The target is DNA polymerase III subunit chi from Methylophilaceae.

Target sequence: MTRIEFFFNVSDKLQHALQLSAKALGKRRKLLIYAQSAAEAQRFQHLLWTQDAVSFHANCSSDDALAAETPLVVMWQEGALPHDDILVNLQAEQPLWFSRFTRLIEIVGVDEADKAAARQRYRFYRDRGYEIRSFDANGGALV

Starting binder sequence: MKKISKKELEKLLDEDMDEFDLAQIFASAFYGNNDEFQDLLFDDGGDELDELIKEQEKYYDEEFLPFVKKKKKKR

Predicted starting complex, target first:
């Protein structure tokens, strides 16, 4: 049963995904990053190498022969699913195969178009009775 | 963990808010996204986080949502 986690108020989705990846890999979890495009996937992989936050973490594309042995996999179109642990969704629409994963992480940006798309994804999960946990990317700043 | 007062919540609420908007407000009021909290997110057997979440969900269902529904009923 997939647990769904929404991170709200994210100013930079790729940087947030990078932070979550570093934490998850540090806890020896496996991640699949579902990017919107090949260009976004390449940008995310570039950030992994240049930010030193994850400089020794193995990563590959989902169609790589080593995907099943690699703890961080980046995918940008539907294909083989080498992991079943954590899925990070960067697409505007929910991946219909998300239920194969133990956890799904959704990231909500600050611009209105991204919020509108995320609102539809949130409604989709709520209408189907999934457990949703909601977090603020900036901490509880109401005080 | 902080719980938002009803006074502060009234200031944040808009009559047109849906459950997505309310989830965003609730998350900003009760969850911190700090390094320690993120560590709990990825721990195997995260009973501490699960207990905290259950307590927050109980408050959400028993206090937060009824208050919001009461306010929407005024209009």
């Amino acid at each position: 049963m997939t647990r769904i986690e929404f991170f709200f108020n994210v100013s930079d989705k790729l940087q947030h995904a990078l932070q979550l990846s570093a934490k998850a890999l540090g806890k020896r979890r496996k991640l699949l990053i579902y990017a919107q495009s090949a260009a976004e996937a390449q940008r995310f992989q570039h950030l992994l190498w240049t930010q030193d936050a994850v400089s020794f973490h193995a990563n590959c594309s989902s169609d790589d022969a080593l995907a099943a042995e690699t703890p961080l996999v980046v995918m940008w179109q539907e294909g083989a699913l080498p992991h079943d642990d954590i899925l990070v969704n960067l697409q505007a629409e929910q991946p219909l195969w998300f239920s194969r994963f133990t956890r799904l992480i959704e990231i909500v940006g600050v611009d209105e178009a991204d919020k509108a798309a995320a609102r539809q994804r949130y409604r989709f999960y709520r209408d189907r009775g999934y457990e949703i946990r909601s977090f603020d990317a900036n901490g509880g700043a109401l005080v | 963990m902080k719980k938002i007062s009803k006074k502060e919540l009234e200031k944040l609420l808009d009559e047109d808010m849906d459950e997505f908007d309310l989830a965003q407000i609730f998350a900003s009021a009760f969850y911190g996204n700090n390094d320690e909290f993120q560590d709990l997110l990825f721990d195997d057997g995260g009973d501490e986080l699960d207990e905290l979440i259950k307590e927050q969900e109980k408050y959400y269902d028993e206090e937060f949502l009824p208050f919001v529904k009461k306010k929407k009923k005024k209009r």

Every structure here is a computer model of the target and binder together, so all binding outcomes are predictions, not measurements.

## Trial 1

Q: Binder phenylalanine 20 becomes leucine, and alanine 27 becomes leucine. Phe20 nestles among target Phe8, Val108, Ala118, Arg119 and Tyr122; Ala27 lies against target Ser134 and Phe135. What is your call: keep, cut or indifferent?

A: Cut; predicted binding worsens greatly, and the model finds no reliable placement for the binder. Leucine may underfill the aromatic site at 20, crowd position 27, or both.

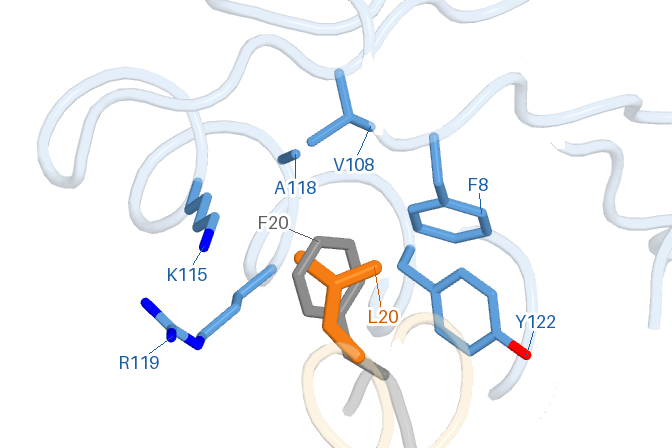
Phenylalanine 20 to leucine near target Phe8 and Tyr122, with the old side chain gray, the new one orange and target residues blue. These views use one predicted model apiece and draw its polar contacts as dashes; the discussion ignores those that don't recur across predictions.

## Trial 2

Q: The binder changes glutamine 24 to glutamate, glutamine 38 to lysine, phenylalanine 42 to tyrosine and aspartate 50 to alanine. On the target, Gln24 hydrogen-bonds to Asn9, Gln38 touches Leu20 and Lys23, Phe42 sits among Leu20, Ala24, Ile86 and Ile105, and Asp50 pairs with Arg133. Beneficial, detrimental or neutral?

A: Neutral in the prediction, so none is kept. Glu24 trades its hydrogen bond for a salt bridge to target Lys115, Lys38 reaches target Phe7, and Ala50 loses contact. Tyr42 keeps most of its neighbors, suggesting that this site accepts either ring.

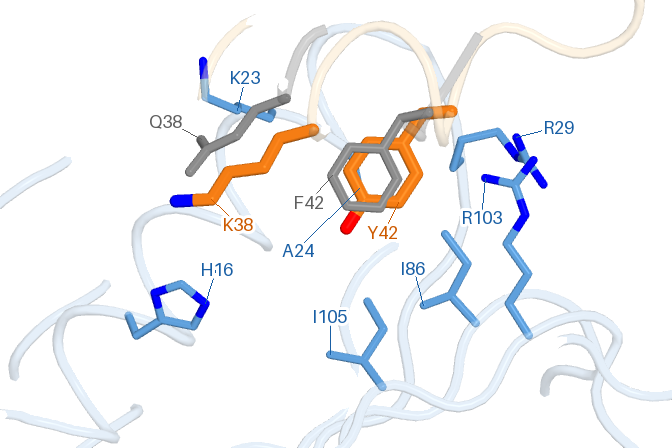
Phenylalanine 42 to tyrosine and glutamine 38 to lysine, near target Lys23, Ile86 and Ile105.

## Trial 3

Q: Binder methionine 1, which has no lasting target contact, becomes lysine. Serine 28, which touches target Asp136 and bonds backbone to backbone with Ala141, becomes threonine. Does the target get a stronger predicted partner?

A: No, an equivalent one, and the starting design stays. Lys1 also makes no lasting contact. Thr28 hydrogen-bonds to target Asn9 and touches Leu142, perhaps offsetting the contacts it gives up.

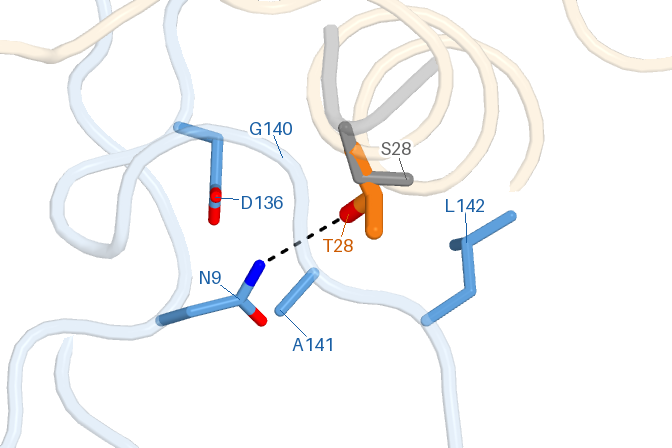
Serine 28 to threonine near target Asn9, Asp136 and Leu142.

## Trial 4

Q: The binder changes lysine 2 to tyrosine, aspartate 18 to tyrosine, aspartate 21 to glutamate and serine 28 to tryptophan. Lys2 touches target Val143, both aspartates pair with target Arg119 (Asp18 also with Arg123), and Ser28 adjoins target Asp136 and Ala141. Keep, cut or indifferent?

A: Cut; predicted binding worsens, with no trustworthy complex to inspect. Tyr18 cannot form salt bridges, and tryptophan may be too bulky where serine and threonine fit, but neither is tested alone.

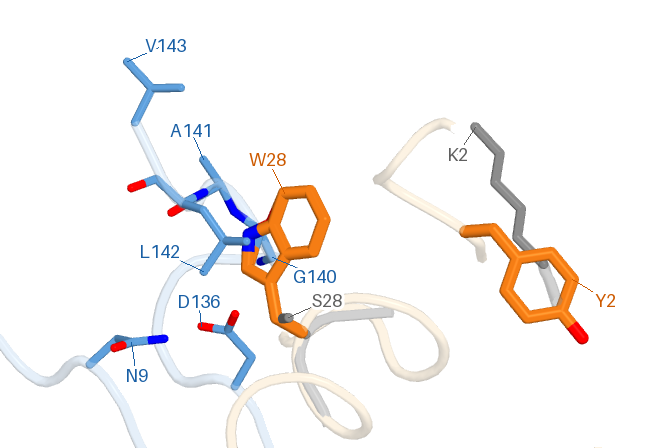
Serine 28 to tryptophan and lysine 2 to tyrosine, near target Asp136, Ala141 and Val143.

## Trial 5

Q: Binder aspartate 21, paired with target Arg119, becomes tryptophan. Alanine 27, against target Ser134 and Phe135, becomes asparagine. Which label fits: beneficial, detrimental or neutral?

A: Strongly detrimental to predicted binding, so both are dropped. The binder's placement is uncertain. Both larger residues tried at 27 accompany steep losses, hinting at a tight space, though removing the charge at 21 could also be responsible.

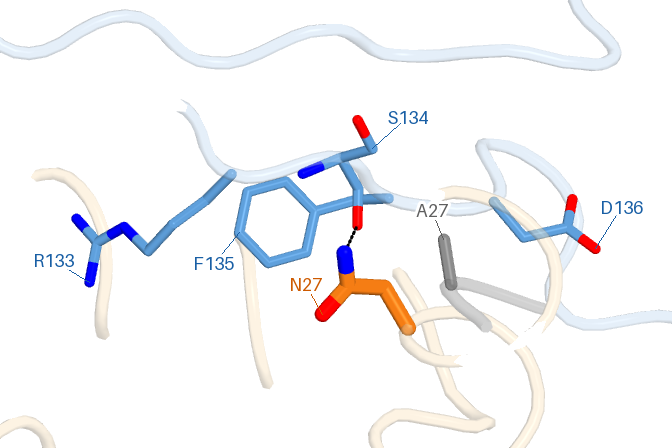
Alanine 27 to asparagine beside target Ser134 and Phe135.

## Trial 6

Q: Binder glutamate 19, which touches target Tyr122 and pairs with Arg126, becomes aspartate. Leucine 41, against target Phe7 and Phe135, becomes alanine. Could you check whether this makes a stronger partner than the best design so far?

A: It is predicted to be an equivalent one and is not adopted. Asp19 keeps the salt bridge but leaves target Tyr122. Ala41 retains only a backbone hydrogen bond to target Arg103, so leucine's side chain apparently adds little here.

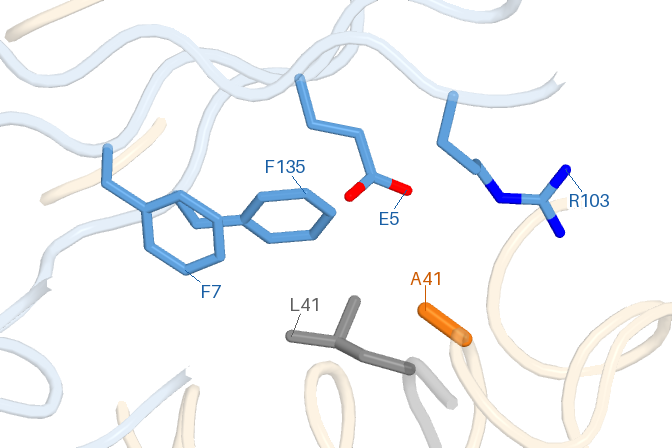
Leucine 41 to alanine near target Phe7, Arg103 and Phe135.

## Trial 7

Q: Binder aspartate 35, salt-bridged to target Lys23, becomes asparagine. Glutamine 38, against target Leu20 and Lys23, becomes glutamate. Would you keep, cut or be indifferent?

A: Indifferent; predicted binding is flat, and nothing carries forward. Asn35 only grazes target Lys23, while Glu38 takes over the salt bridge and hydrogen-bonds to target His16 and Gln19. Moving the charge may simply be an even trade.

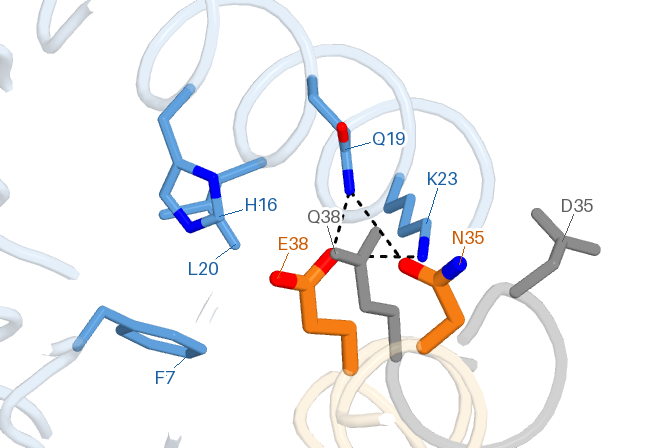
Glutamine 38 to glutamate and aspartate 35 to asparagine, near target His16, Gln19 and Lys23.

## Trial 8

Q: Binder glutamate 19, paired with target Arg126, becomes alanine. Aspartate 50, paired with target Arg133, becomes glutamate. Beneficial, detrimental or neutral?

A: Neutral by prediction, so neither is retained. Ala19 still touches target Arg126, but both salt bridges disappear. They seem dispensable, perhaps because water competes well for surface charges.

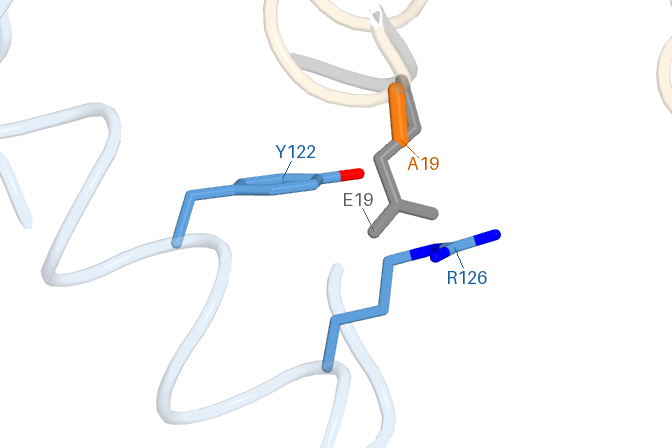
Glutamate 19 to alanine near target Tyr122 and Arg126.

## Trial 9

Q: The binder changes glutamine 24 to methionine, tyrosine 31 to glycine, asparagine 33 to aspartate and leucine 41 to serine. On the target, Gln24 bonds to Asn9, Tyr31's backbone bonds to Gly140, Asn33 touches Phe7 and Ala137, and Leu41 touches Phe7 and Phe135. Is this a stronger partner?

A: No, a far weaker one is predicted, with no dependable binding geometry, and it is discarded. Glycine might loosen the binder's loop, or Asp33 might repel target Asp136, but the causes cannot be separated.

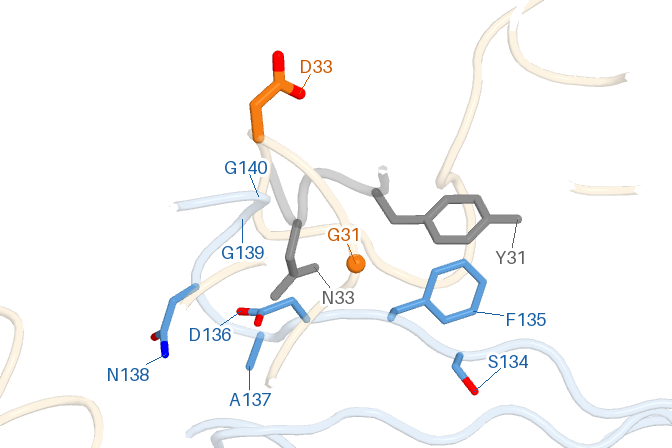
Asparagine 33 to aspartate and tyrosine 31 to glycine near target Asp136 to Gly140, with the variant overlaid on the earlier design's pose.

## Trial 10

Q: Binder tyrosine 31, whose backbone bonds to target Gly140, becomes serine. Leucine 41, against target Phe7 and Phe135, becomes tyrosine. Keep, cut or indifferent?

A: Indifferent; modelled binding holds level, so the starting design remains. Ser31 still touches target Gly140, suggesting that the ring is unnecessary. Tyr41 hydrogen-bonds to target Glu5 and leans on Arg103 and Ile105, possibly just replacing leucine's lost contacts.

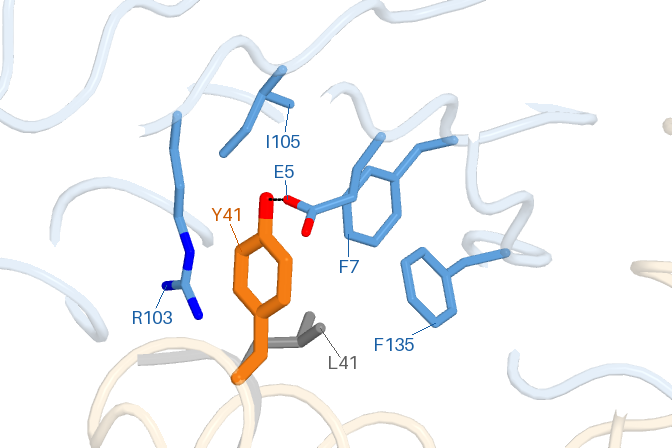
Leucine 41 to tyrosine near target Glu5, Arg103 and Ile105.

## Trial 11

Q: Binder glutamine 24, which touches target Phe8 and bonds to Asn9, becomes methionine. Aspartate 50, paired with target Arg133, becomes asparagine. Which label: beneficial, detrimental or neutral?

A: The prediction is neutral, and neither is kept. Met24 stays against target Phe8 without the hydrogen bond, and Asn50 just brushes Arg133. Neither polar link appears essential, and Met24 alone is unlikely to explain trial 9.

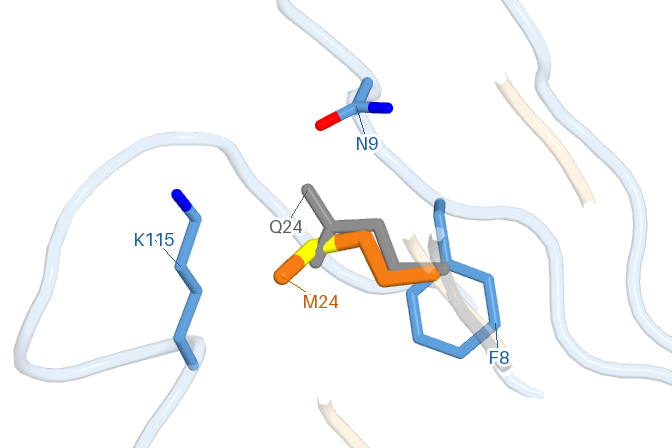
Glutamine 24 to methionine near target Phe8 and Asn9.

## Trial 12

Q: Binder asparagine 34, with no stable target contact, becomes isoleucine. Leucine 49, which skims target Arg133, becomes tyrosine. Does the target gain a stronger partner?

A: Yes, a much stronger one in the prediction, and it becomes the best design so far. Ile34 settles against target Phe7 and Ala137, while Tyr49 lies along target Arg3 and hydrogen-bonds to Glu5. Two underused positions now engage the target, which probably explains the gain, though their shares are unknown.

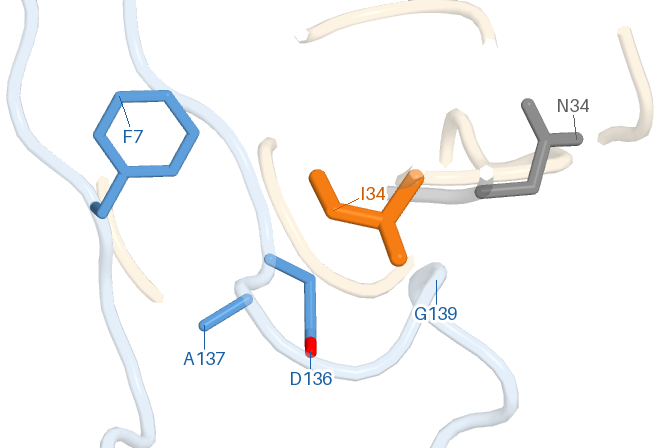
Asparagine 34 to isoleucine near target Phe7 and Ala137.

## Trial 13

Q: Binder glutamine 38, against target Leu20 and Lys23, becomes leucine. Glutamine 56, hydrogen-bonded to the backbone of target Ser134, becomes methionine. Your call: keep, cut or indifferent?

A: Keep; predicted binding improves, and both carry forward. Leu38 adds contact with target Phe7 and Gln19, and Met56 rests on target Phe135. Lysine and glutamate at 38 also reached Phe7 without a gain, so any benefit there may come from covering an oily surface with a nonpolar side chain.

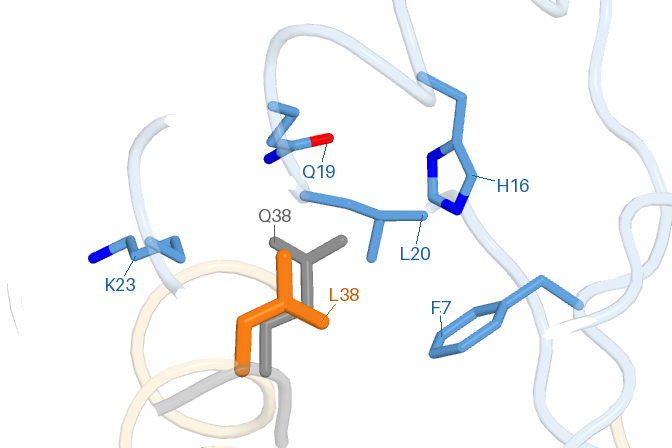
Glutamine 38 to leucine near target Phe7, Leu20 and Lys23.

## Trial 14

Q: Binder glycine 32, bonded backbone to backbone with target Gly139, becomes leucine. Leucine 41, now touching target Glu5, Phe7 and Arg103, becomes methionine. Beneficial, detrimental or neutral?

A: Beneficial to predicted binding; both join the best design so far. Leu32 keeps the backbone bond and also presses against target Gly139. Met41 reaches target Ile105 and restores the backbone bond to Arg103 lost in trial 12. Methionine's flexibility may help, but Tyr41 also reached Ile105 without a gain, so Leu32 could matter as much.

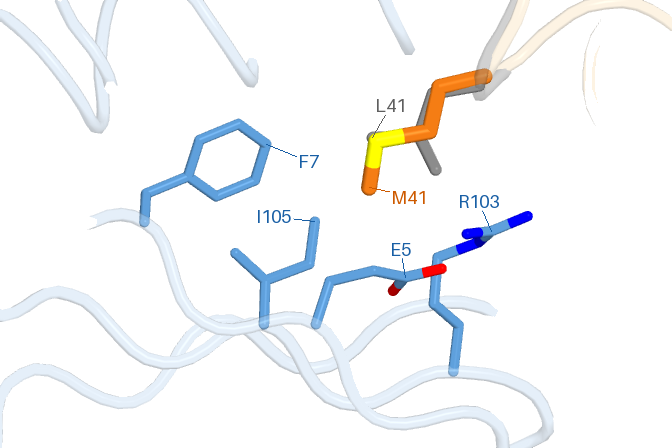
Leucine 41 to methionine near target Phe7, Arg103 and Ile105.

## Trial 15

Q: Binder phenylalanine 30, whose backbone bonds to target Ala141, becomes tyrosine. Tyrosine 49, which touches target Arg3 and Phe135 and bonds to Glu5, becomes valine. Is this a stronger partner than the best design so far?

A: No, it is predicted to be weaker and is set aside. Tyr30 loses the backbone bond, and Val49 loses touch with the target. Valine likely lacks the reach and hydroxyl that suit this site, although the change at 30 may contribute.

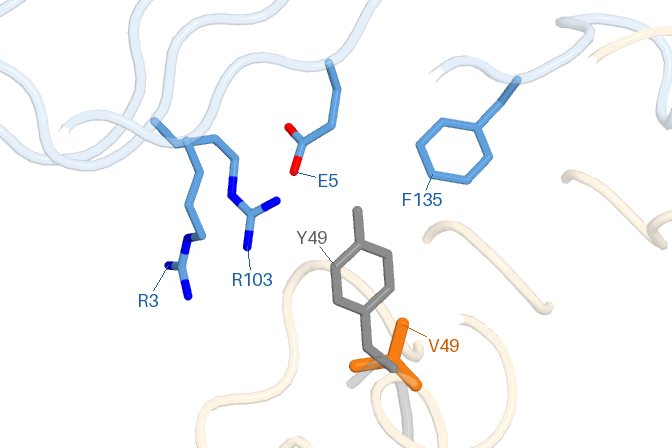
Tyrosine 49 to valine near target Arg3, Glu5 and Phe135.

## Trial 16

Q: Binder methionine 41, against target Glu5, Phe7 and Ile105, becomes leucine. Phenylalanine 42, surrounded by target Leu20, Lys23, Ala24, Lys27, Ile86 and Ile105, becomes aspartate. Keep, cut or indifferent?

A: Cut; predicted binding falls sharply. Asp42 touches only target Lys27, Leu41 shifts toward target Arg29 and Arg103, and the binder's backbone bonds to target Ala141 vanish. Since leucine served at 41 before, the likelier cause is replacing a ring in a hydrophobic pocket with a small charged group.

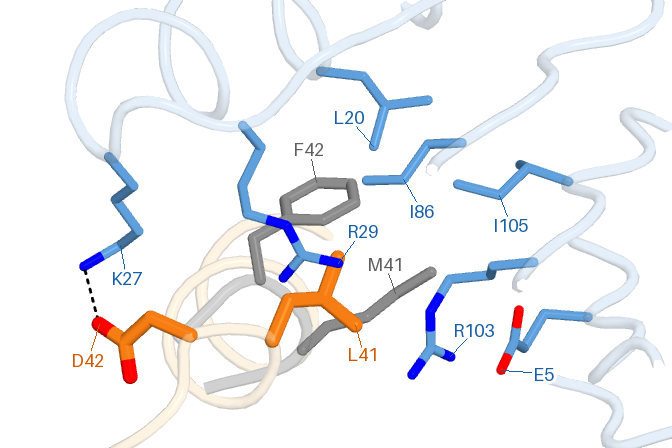
Phenylalanine 42 to aspartate and methionine 41 to leucine, near target Leu20, Lys27 and Ile105.

## Trial 17

Q: The binder changes isoleucine 4 to leucine, tyrosine 31 to alanine, isoleucine 53 to methionine and phenylalanine 67 to valine. Ile4 and Tyr31 touch target Ala141, Ile53 lies on target Arg133 and Phe135, and Phe67 has no lasting target contact. Beneficial, detrimental or neutral?

A: Beneficial in the prediction, and all are kept. Leu4 moves to target Leu142, Ala31 and Met53 keep the same neighbors, and Val67 stays off the interface. Binder Leu32 now meets target Phe135, but these contacts do not clearly explain the gain.

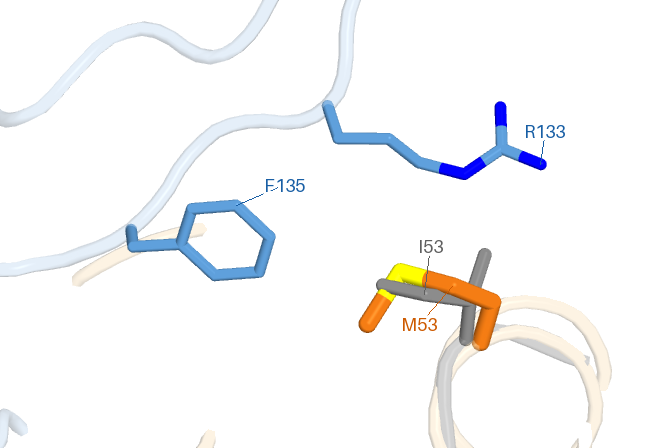
Isoleucine 53 to methionine beside target Arg133 and Phe135.

## What the predictions favor

The design from trial 17 is the best overall, combining the mutations of trials 12, 13, 14 and 17. It is predicted to bind far better than the start, with a confidently modelled interface.

Final binder sequence: MKKLSKKELEKLLDEDMDEFDLAQIFASAFALNIDEFLDLMFDDGGDEYDELMKEMEKYYDEEFLPVVKKKKKKR

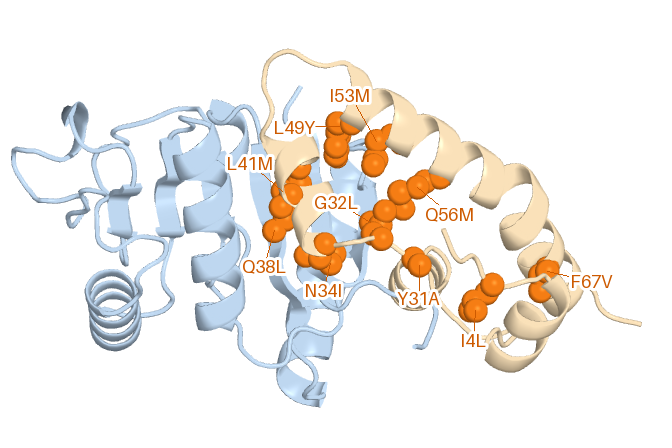
The final complex, with the target pale blue, the binder pale orange and side chains that differ from the start as orange spheres.

The predictions favor two aromatic anchors on the binder: Phe20 beside target Phe8 and Tyr122, and a ring at 42 in the pocket around target Leu20, Ile86 and Ile105. They also favor nonpolar side chains at binder positions 32, 34, 38, 41, 53 and 56, covering the surface around target Phe7 and Phe135, with tyrosine at 49 reaching target Arg3 and Glu5.

Small residues appear to suit binder positions 27 and 28, next to the target's C-terminal stretch. Binder Asp18 and Asp21 complement target Arg119 and are safest left acidic, whereas the salt bridges from binder positions 19 and 50 look optional.

The changes to avoid are a charge at binder position 42, a smaller residue at 20 or 49, bulk at 27 or 28, and glycine at 31 together with aspartate at 33. Each came with other mutations, so these warnings remain inferences from predicted binding.